The KTSC domain-containing protein from Sutterella poses a mixed chemical problem. Its site combines helical leucine, isoleucine and phenylalanine side chains with acidic and basic residues, so a binder has to cover nonpolar surface while accommodating both kinds of charge.

Target sequence: MKRIPIHRGGITSAGYDRTRRWLDVEFDTKRVLRAENVGSEIADRFLHSSAPHEYWKEEIEDVYTVREISAKESDEEKPAAKKSIDDLKRLFGDL

Starting nanobody (VHH): QVQLQESGGGLVQAGGSLRLSCAKSGRGYITEINGWFRQAPGKEREFVAAIEVGDGVANYADSVKGRFTILRDKGMNTAYLQMNSLEPEDTAVYYCAAYMRDIRSGLSSPFWGQGTQVTVSS

Modelled complex:
């Protein structure tokens, strides 16, 4: 998963994996938190928010399962397990 | 704005070959996956093939394995579907698709072409 720079509200970067429905957020403390089963609409709203830390606290942190991930885990450009045809259909829409 | 445009469709006899092209125009998006889907009359749209840009891994529907090949050019602006040993059951509208990352937002989303008709006569 690639993260984009944010540099606002104590957040350094964030990224979204649509296939796994993971939203990863790197904080200025260097902690990386992963919110699981996040829809693309919510992830998009977070990533474009002018106040991303407030959005995280109010709409994500207590709504979704959140866990801390290691720097190694977060920095891996994960070689995806080979995508199935169903995974590919999902990426191109609700197929 | 980014657009996908298919070309290369047409009428061909059974056993023949066609190569479809999908040209990407516009800037600000990076292609992660190119795909081809098709929709025959009275059927739901079905997956045909996809290729992942990063590792070059391709996937094919069972009905086309060994006959169709998905390719990308060196410039990475054009994807192809080489269709060999065509059968009447391959008659469909073929859609190019691309899963692309917006370089400014970092968000990835699907994009679709308009479709090109392939007709295989017996």
């Amino acid at each position: 998963m690639k993260r984009i720079p944010i540099h606002r509200g104590g957040i350094t970067s964030a990224g979204y994996d649509r296939t796994r429905r993971w939203l990863d957020v790197e904080f200025d403390t260097k902690r990386v938190l992963r919110a699981e089963n996040v829809g693309s609409e919510i992830a998009d709203r977070f990533l474009h928010s002018s106040a991303p830390h407030e959005y995280w606290k109010e709409e994500i942190e207590d709504v979704y399962t959140v866990r801390e991930i290691s720097a190694k885990e977060s920095d891996e450009e994960k070689p995806a397990a080979k995508k199935s045809i169903d995974d590919l259909k999902r990426l191109f829409g609700d197929l | 704005q980014v657009q996908l445009q298919e070309s290369g469709g047409g009428l061909v006899q059974a056993g023949g070959s066609l190569r479809l092209s999908c040209a990407k125009s516009g800037r600000g998006y990076i292609t992660e996956i190119n795909g081809w889907f098709r929709q025959a009359p009275g059927k739901e749209r079905e997956f045909v093939a996809a290729i992942e840009v990063g590792d070059g891994v391709a996937n094919y529907a069972d009905s086309v394995k060994g006959r169709f090949t998905i390719l990308r050019d060196k410039g990475m602006n054009t994807a192809y579907l080489q269709m060999n040993s065509l059968e009447p059951e391959d008659t469909a509208v073929y859609y190019c698709a691309a899963y692309m990352r917006d370089i400014r937002s970092g968000l990835s989303s699907p994009f679709w072409g308009q479709g090109t008709q392939v007709t295989v006569s017996s």

All structures were modeled, and every effect on binding is a prediction, not a measurement. Numbering runs sequentially along each chain. Each step edited the template, meaning the best nanobody so far.

Step 1 combined Ile33Trp in CDR1 with Tyr99Asp in CDR3. Ile33 had rested against target Lys83, Leu88 and Phe92, and Tyr99 against target Arg18, Leu91 and Phe92. The pair was predicted to be unfavorable for binding and was dropped. The variant could not be placed reliably on the target. Crowding or a charge beside nonpolar residues could have been responsible.

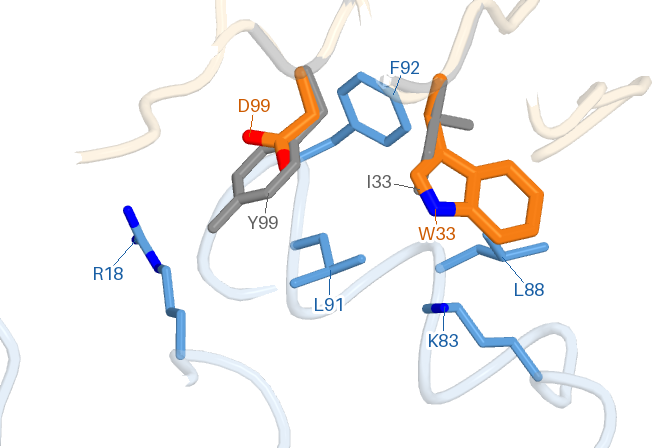
Ile33Trp and Tyr99Asp overlaid on the earlier pose, with old side chains gray, new ones orange, and target Arg18, Lys83, Leu88, Leu91 and Phe92 blue. Each close-up shows one of several predicted models, with close polar atoms joined by dashes; the description keeps to bonds found in a majority of the models.

Step 2 made Gly106Phe and Pro110Phe in CDR3. Gly106 had grazed target Ile4, while Pro110 lay against target Phe92. In this variant the modeled interaction was weakened, and the template stood. No dependable binding geometry emerged, though either ring may have lacked room.

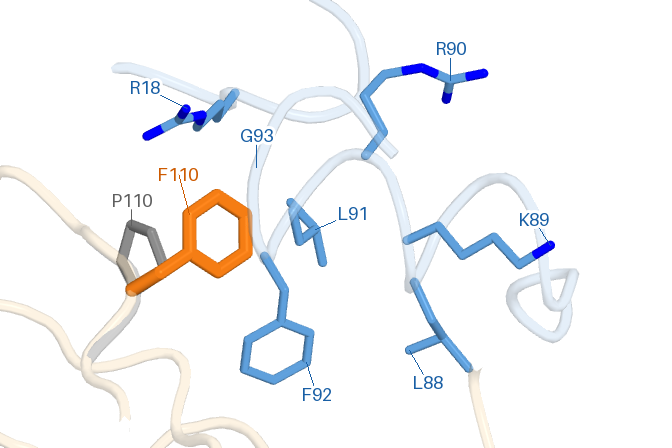
Pro110Phe overlaid on the earlier pose, near target Leu88, Leu91 and Phe92.

Step 3 tried Tyr99His, changing the ring that met target Arg18, Leu91 and Phe92. On this prediction, binding would be about the same, so tyrosine stayed. Histidine touched both nonpolar residues and hydrogen-bonded to the Leu91 backbone, which perhaps compensated for its smaller ring.

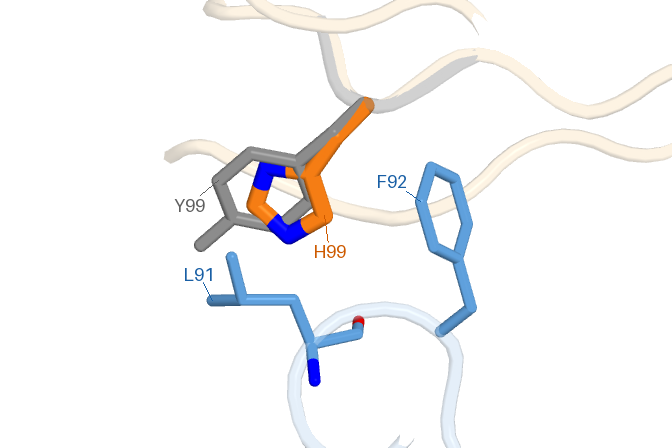
Tyr99His with target Leu91 and Phe92.

Step 4 introduced Arg101Glu in CDR3, where arginine had no consistent partner. Predicted binding was essentially unaffected, and the edit was not kept. The nanobody shifted, and glutamate met target Gly39 and hydrogen-bonded to the Ser40 backbone, while binder Tyr99 left target Arg18. Gains and losses may have canceled.

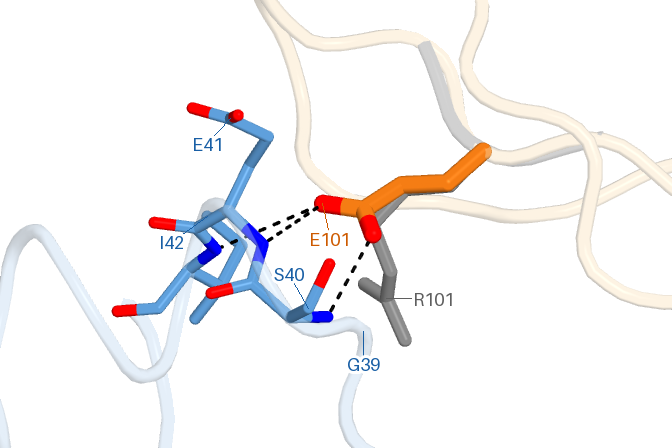
Arg101Glu with target Gly39, Ser40, Glu41 and Ile42.

Step 5 paired Arg101Tyr with Ile103Leu, at CDR3 positions that had made no lasting contact. The pair was worth a look because it improved predicted binding, and it entered the template. In a shifted pose, Tyr101 hydrogen-bonded to the target backbone at Lys2 and Tyr16 and lay against Lys2, Ile4 and Gly15. Leu103 met target Tyr16 and Asp44. Binder Ile30 gained target Ile4, Leu47 and His48, although Tyr99 lost target Arg18. Anchoring this second patch probably helped, but neither edit could be credited alone.

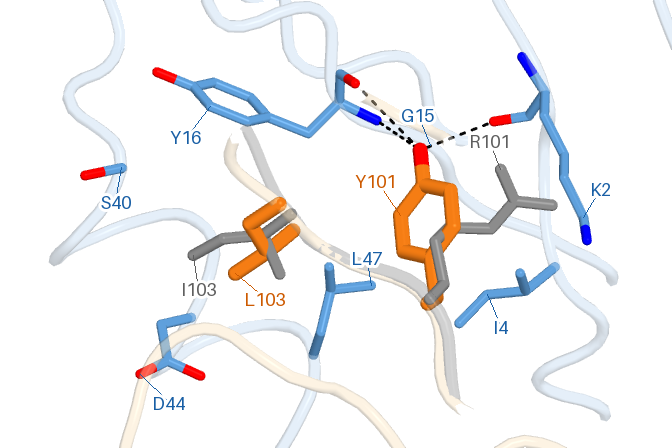
Arg101Tyr and Ile103Leu with target Lys2, Ile4, Gly15, Tyr16 and Asp44.

Step 6 made Tyr101Arg and Leu103Pro, replacing the tyrosine bonded to the target backbone and the leucine beside target Tyr16 and Asp44. The combination was computed to be strongly unfavorable and was discarded. Neither new residue held a contact, the pose moved, and binder Ile30 lost its packing, suggesting that the second patch had come loose.

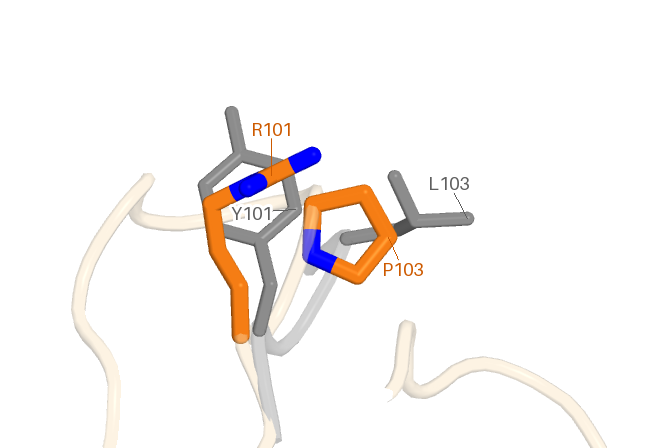
Tyr101Arg and Leu103Pro, with no target residue near enough to draw.

Step 7 coupled Tyr101Arg with Ser108Arg in CDR3. Both old residues had hydrogen-bonded to target Lys2. The predicted interaction was weakened, leaving the template unchanged. Arg101 found no stable partner and Arg108 only brushed target Arg18. As the pose shifted, binder Glu32 lost its salt bridge to target Lys2. Added positive charge plausibly suited this basic region poorly.

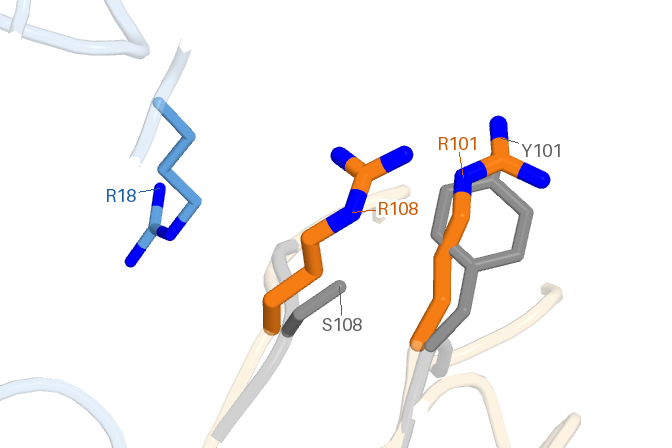
Tyr101Arg and Ser108Arg with target Arg18.

Step 8 tested Glu52Asp in CDR2, where glutamate had lain along target Lys83 and formed a salt bridge with it. On this prediction, binding would be weaker, so glutamate stayed. Aspartate, one methylene shorter, scarcely reached the lysine. A new bridge between binder Arg27 and target Glu41 apparently did not make up the loss.

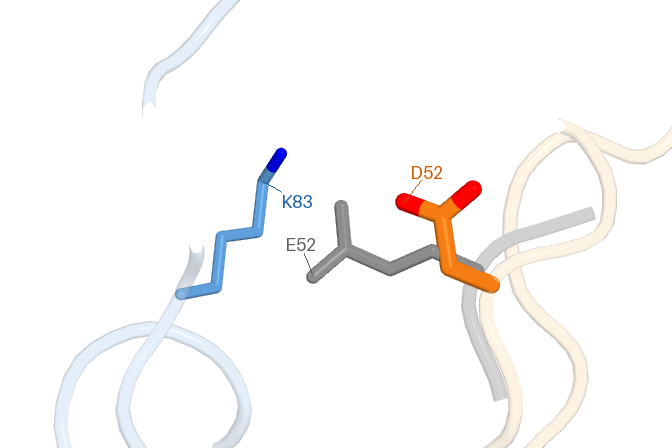
Glu52Asp with target Lys83.

Step 9 made Tyr99Asn, replacing the ring against target Leu91 and Phe92. Predicted binding suffered badly, and the edit was rejected. The variant had no trustworthy pose, but a small polar amide would probably cover those hydrophobic side chains poorly.

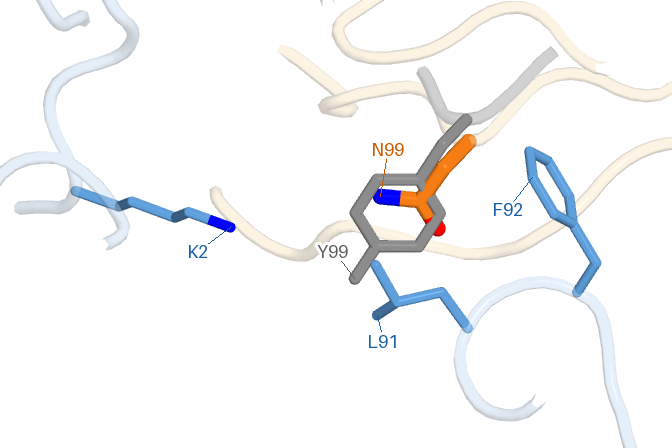
Tyr99Asn with target Lys2, Leu91 and Phe92.

Step 10 applied Leu103Pro alone, at the contact with target Tyr16 and Asp44. It was notable for greatly impairing modeled binding, and leucine stayed. Proline met target Glu36 in a shifted pose, and binder Ile30 again lost its contacts. Proline's constrained backbone may have reshaped the loop, which could also account for much of step 6.

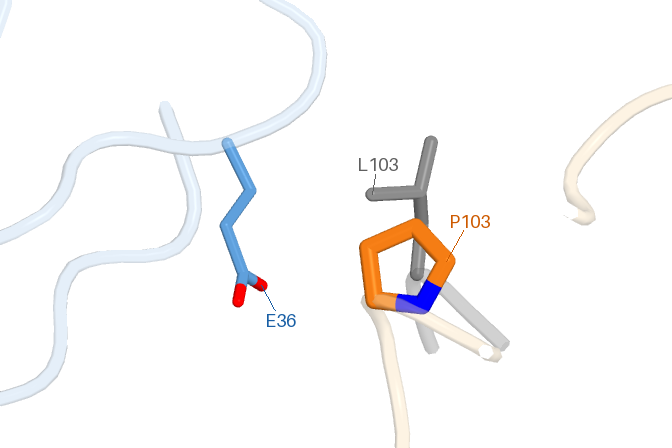
Leu103Pro with target Glu36.

Step 11 introduced Arg104Glu in CDR3, where arginine had only skimmed target Arg18. The edit was predicted to be highly favorable and joined the template. Glutamate settled against Arg18 in a salt bridge, and binder Arg27 paired with target Glu41. Turning like-charge repulsion into attraction was the likely reason.

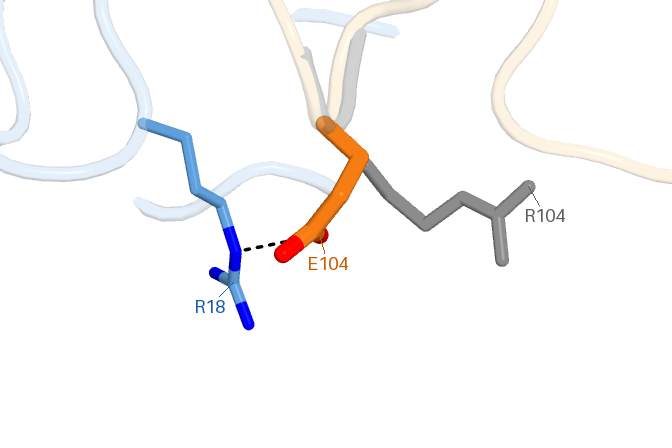
Arg104Glu with target Arg18.

Step 12 tried Gly106Leu, at a glycine in marginal contact with target Lys2 and Tyr16. The computed interaction was sharply weakened, so glycine remained. Leucine reached target Arg18, but binder Tyr101 lost its hydrogen bond to target Lys2, and binder Arg27 and Met76 parted from target Glu41 and His48, respectively. As perhaps in step 2, bulk here seemed to disturb the loop's fit.

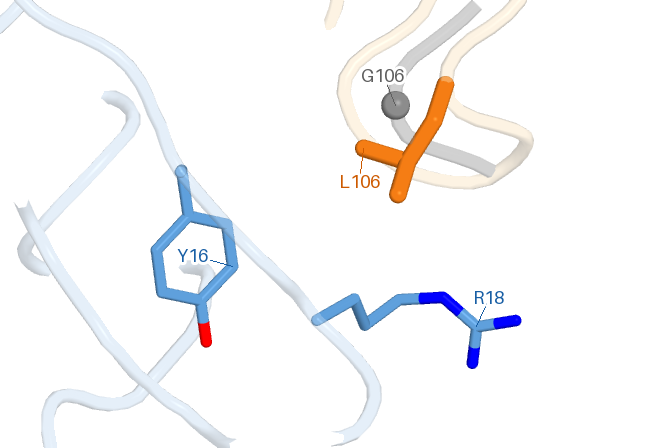
Gly106Leu with target Tyr16 and Arg18.

Step 13 made Leu103Met, again at the contact with target Tyr16 and Asp44. On this prediction, binding would be much weaker, and the template stood. Methionine touched target Ala43, Asp44 and Leu47 but not Tyr16. Binder Lys24 lost a hydrogen bond to target His48, and binder Arg27 lost its salt bridge. An unbranched chain apparently could not reproduce leucine's fit.

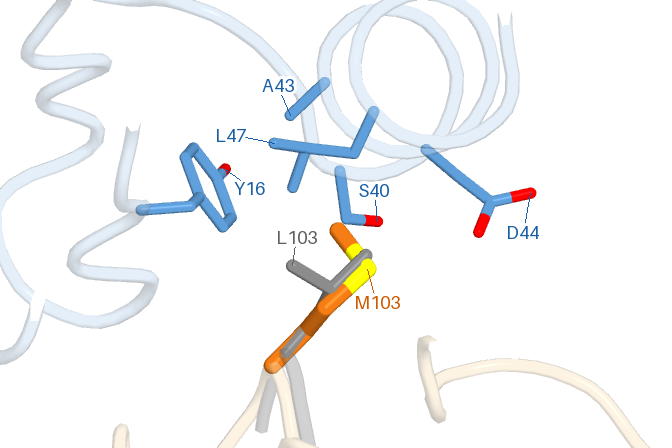
Leu103Met with target Tyr16, Ser40, Ala43, Asp44 and Leu47.

Step 14 combined Glu52Asp and Glu104Lys, at the glutamates bridging to target Lys83 and Arg18, respectively. Predicted binding suffered heavily, and neither edit was kept. Asp52 had no regular contact and Lys104 hardly met Arg18. Both broken bridges probably contributed, one through lost reach and the other through reversed charge.

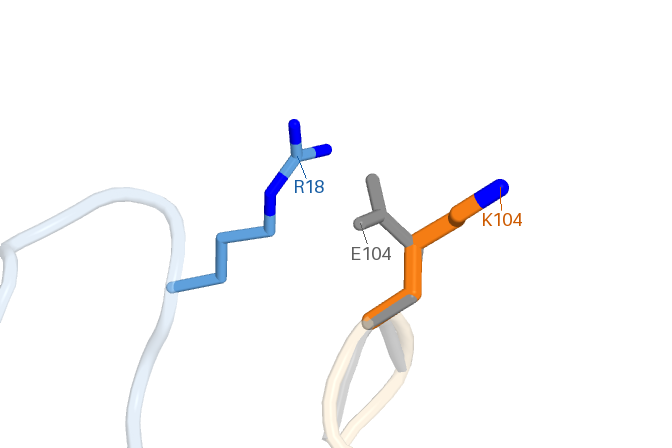
Glu104Lys with target Arg18.

Step 15 tested Val53Tyr in CDR2, where valine had lightly touched target Arg8. The edit merited a note because it impaired predicted binding, and it was dropped. Tyrosine found no lasting partner, and binder Lys24 lost its bond to target His48. The local contacts offered no clear explanation.

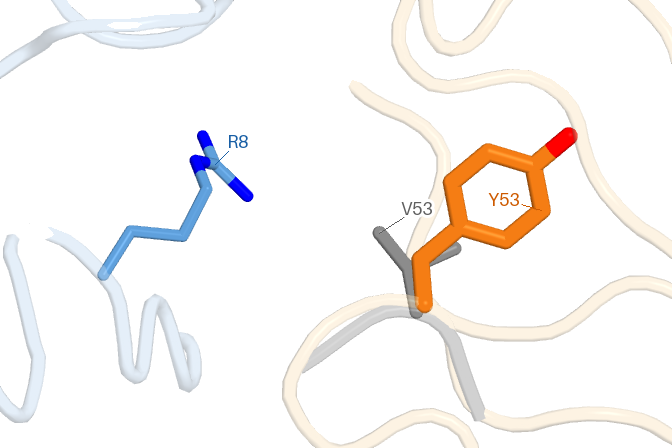
Val53Tyr with target Arg8.

Step 16 introduced Gly28Tyr in CDR1, where glycine had just reached target Asp44. The edit was computed to be favorable and was carried into the template. Tyrosine lay against target Ser40 and Asp44, and its backbone hydrogen-bonded to Asp44. Binder Leu103 also gained target Ala43. Fuller coverage of this helix probably explained the gain.

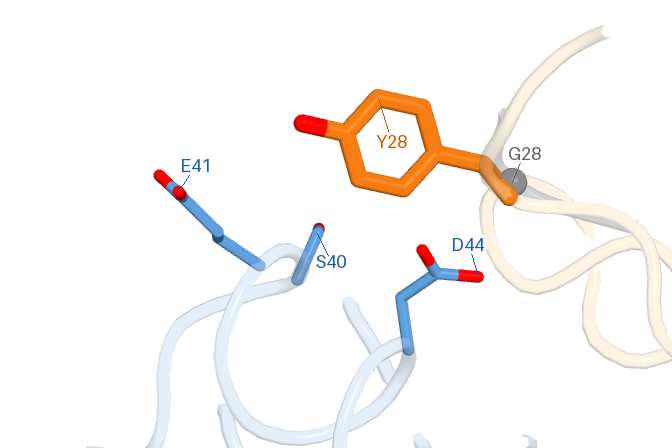
Gly28Tyr with target Ser40, Glu41 and Asp44.

Step 17 made Leu103Phe, where leucine sat among target Tyr16, Ala43 and Asp44. The modeled interaction was greatly weakened, so leucine stayed. Phenylalanine kept those partners and added target Ser40 and Leu47. However, binder Tyr101 lost its bond to target Lys2 and its contact with Gly15, and binder Glu104 no longer packed against target Arg18. The larger ring seemed to gain contacts by displacing its neighbors.

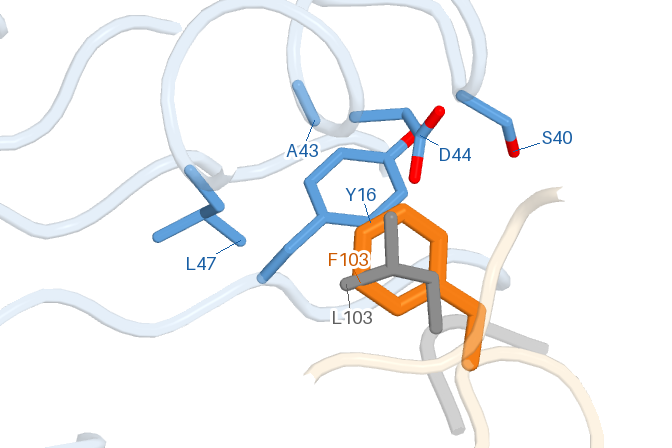
Leu103Phe with target Tyr16, Ser40, Ala43, Asp44 and Leu47.

Step 18 repeated Tyr99His, with tyrosine still against target Leu91 and Phe92. On this prediction, binding would be weaker, and tyrosine was retained. Histidine kept both partners but lacked the hydrogen bond seen in step 3, and binder Tyr101 lost target Gly15. Tolerance of the smaller ring apparently depended on the surrounding interface.

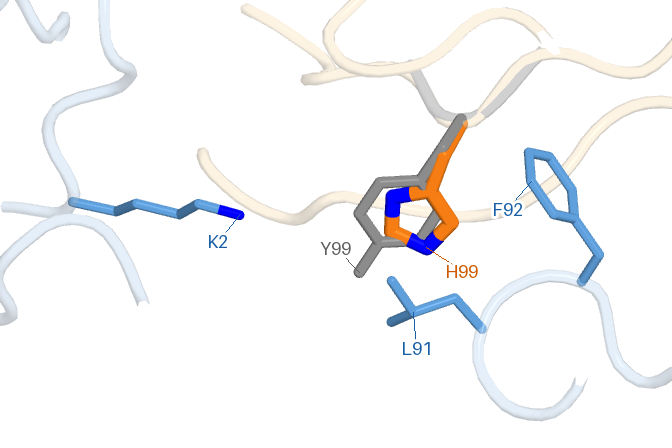
Tyr99His with target Lys2, Leu91 and Phe92.

The best design overall was the template from step 16, carrying Gly28Tyr, Arg101Tyr, Ile103Leu and Arg104Glu. Its predicted binding was far better than that of the starting nanobody, and its interface was modeled with confidence.

Final sequence: QVQLQESGGGLVQAGGSLRLSCAKSGRYYITEINGWFRQAPGKEREFVAAIEVGDGVANYADSVKGRFTILRDKGMNTAYLQMNSLEPEDTAVYYCAAYMYDLESGLSSPFWGQGTQVTVSS

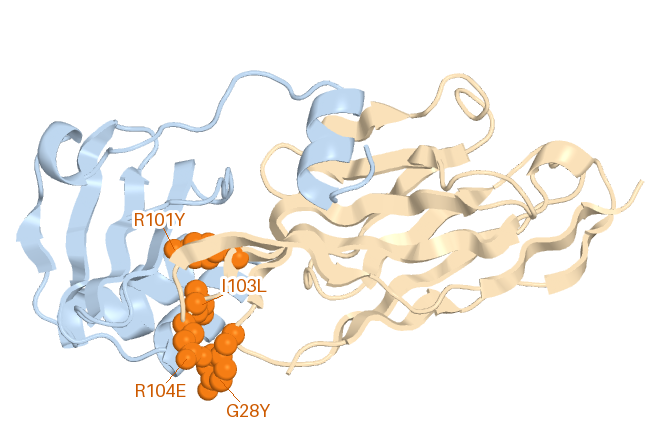
The final complex, with the target pale blue, the binder pale orange and the side chains changed from the start as orange spheres.

Taken together, the predictions favored a binder that covered two patches. On the first, binder Ile33, Phe37, Ala97, Tyr99, Pro110 and Trp112 surrounded target Phe92, while binder Phe47, Ala50 and Asn59 covered target Leu88. This patch favored an aromatic ring at binder position 99, preferably tyrosine, and the full reach of glutamate at 52 for target Lys83.

On the second patch, the predictions favored binder Tyr101 against the target backbone at Lys2 and Tyr16, leucine at 103, a negative charge at 104 facing target Arg18, and tyrosine at 28 over target Ser40 and Asp44. Binder Ile30, Glu32 and Ser108 supplied supporting contacts. The models disfavored small polar residues at 99, positive charge at 104, bulk at 106, tyrosine at 53, and proline, methionine or phenylalanine at 103. Extra contacts at one position tended not to help predicted binding when they cost other residues their hydrogen bonds or salt bridges.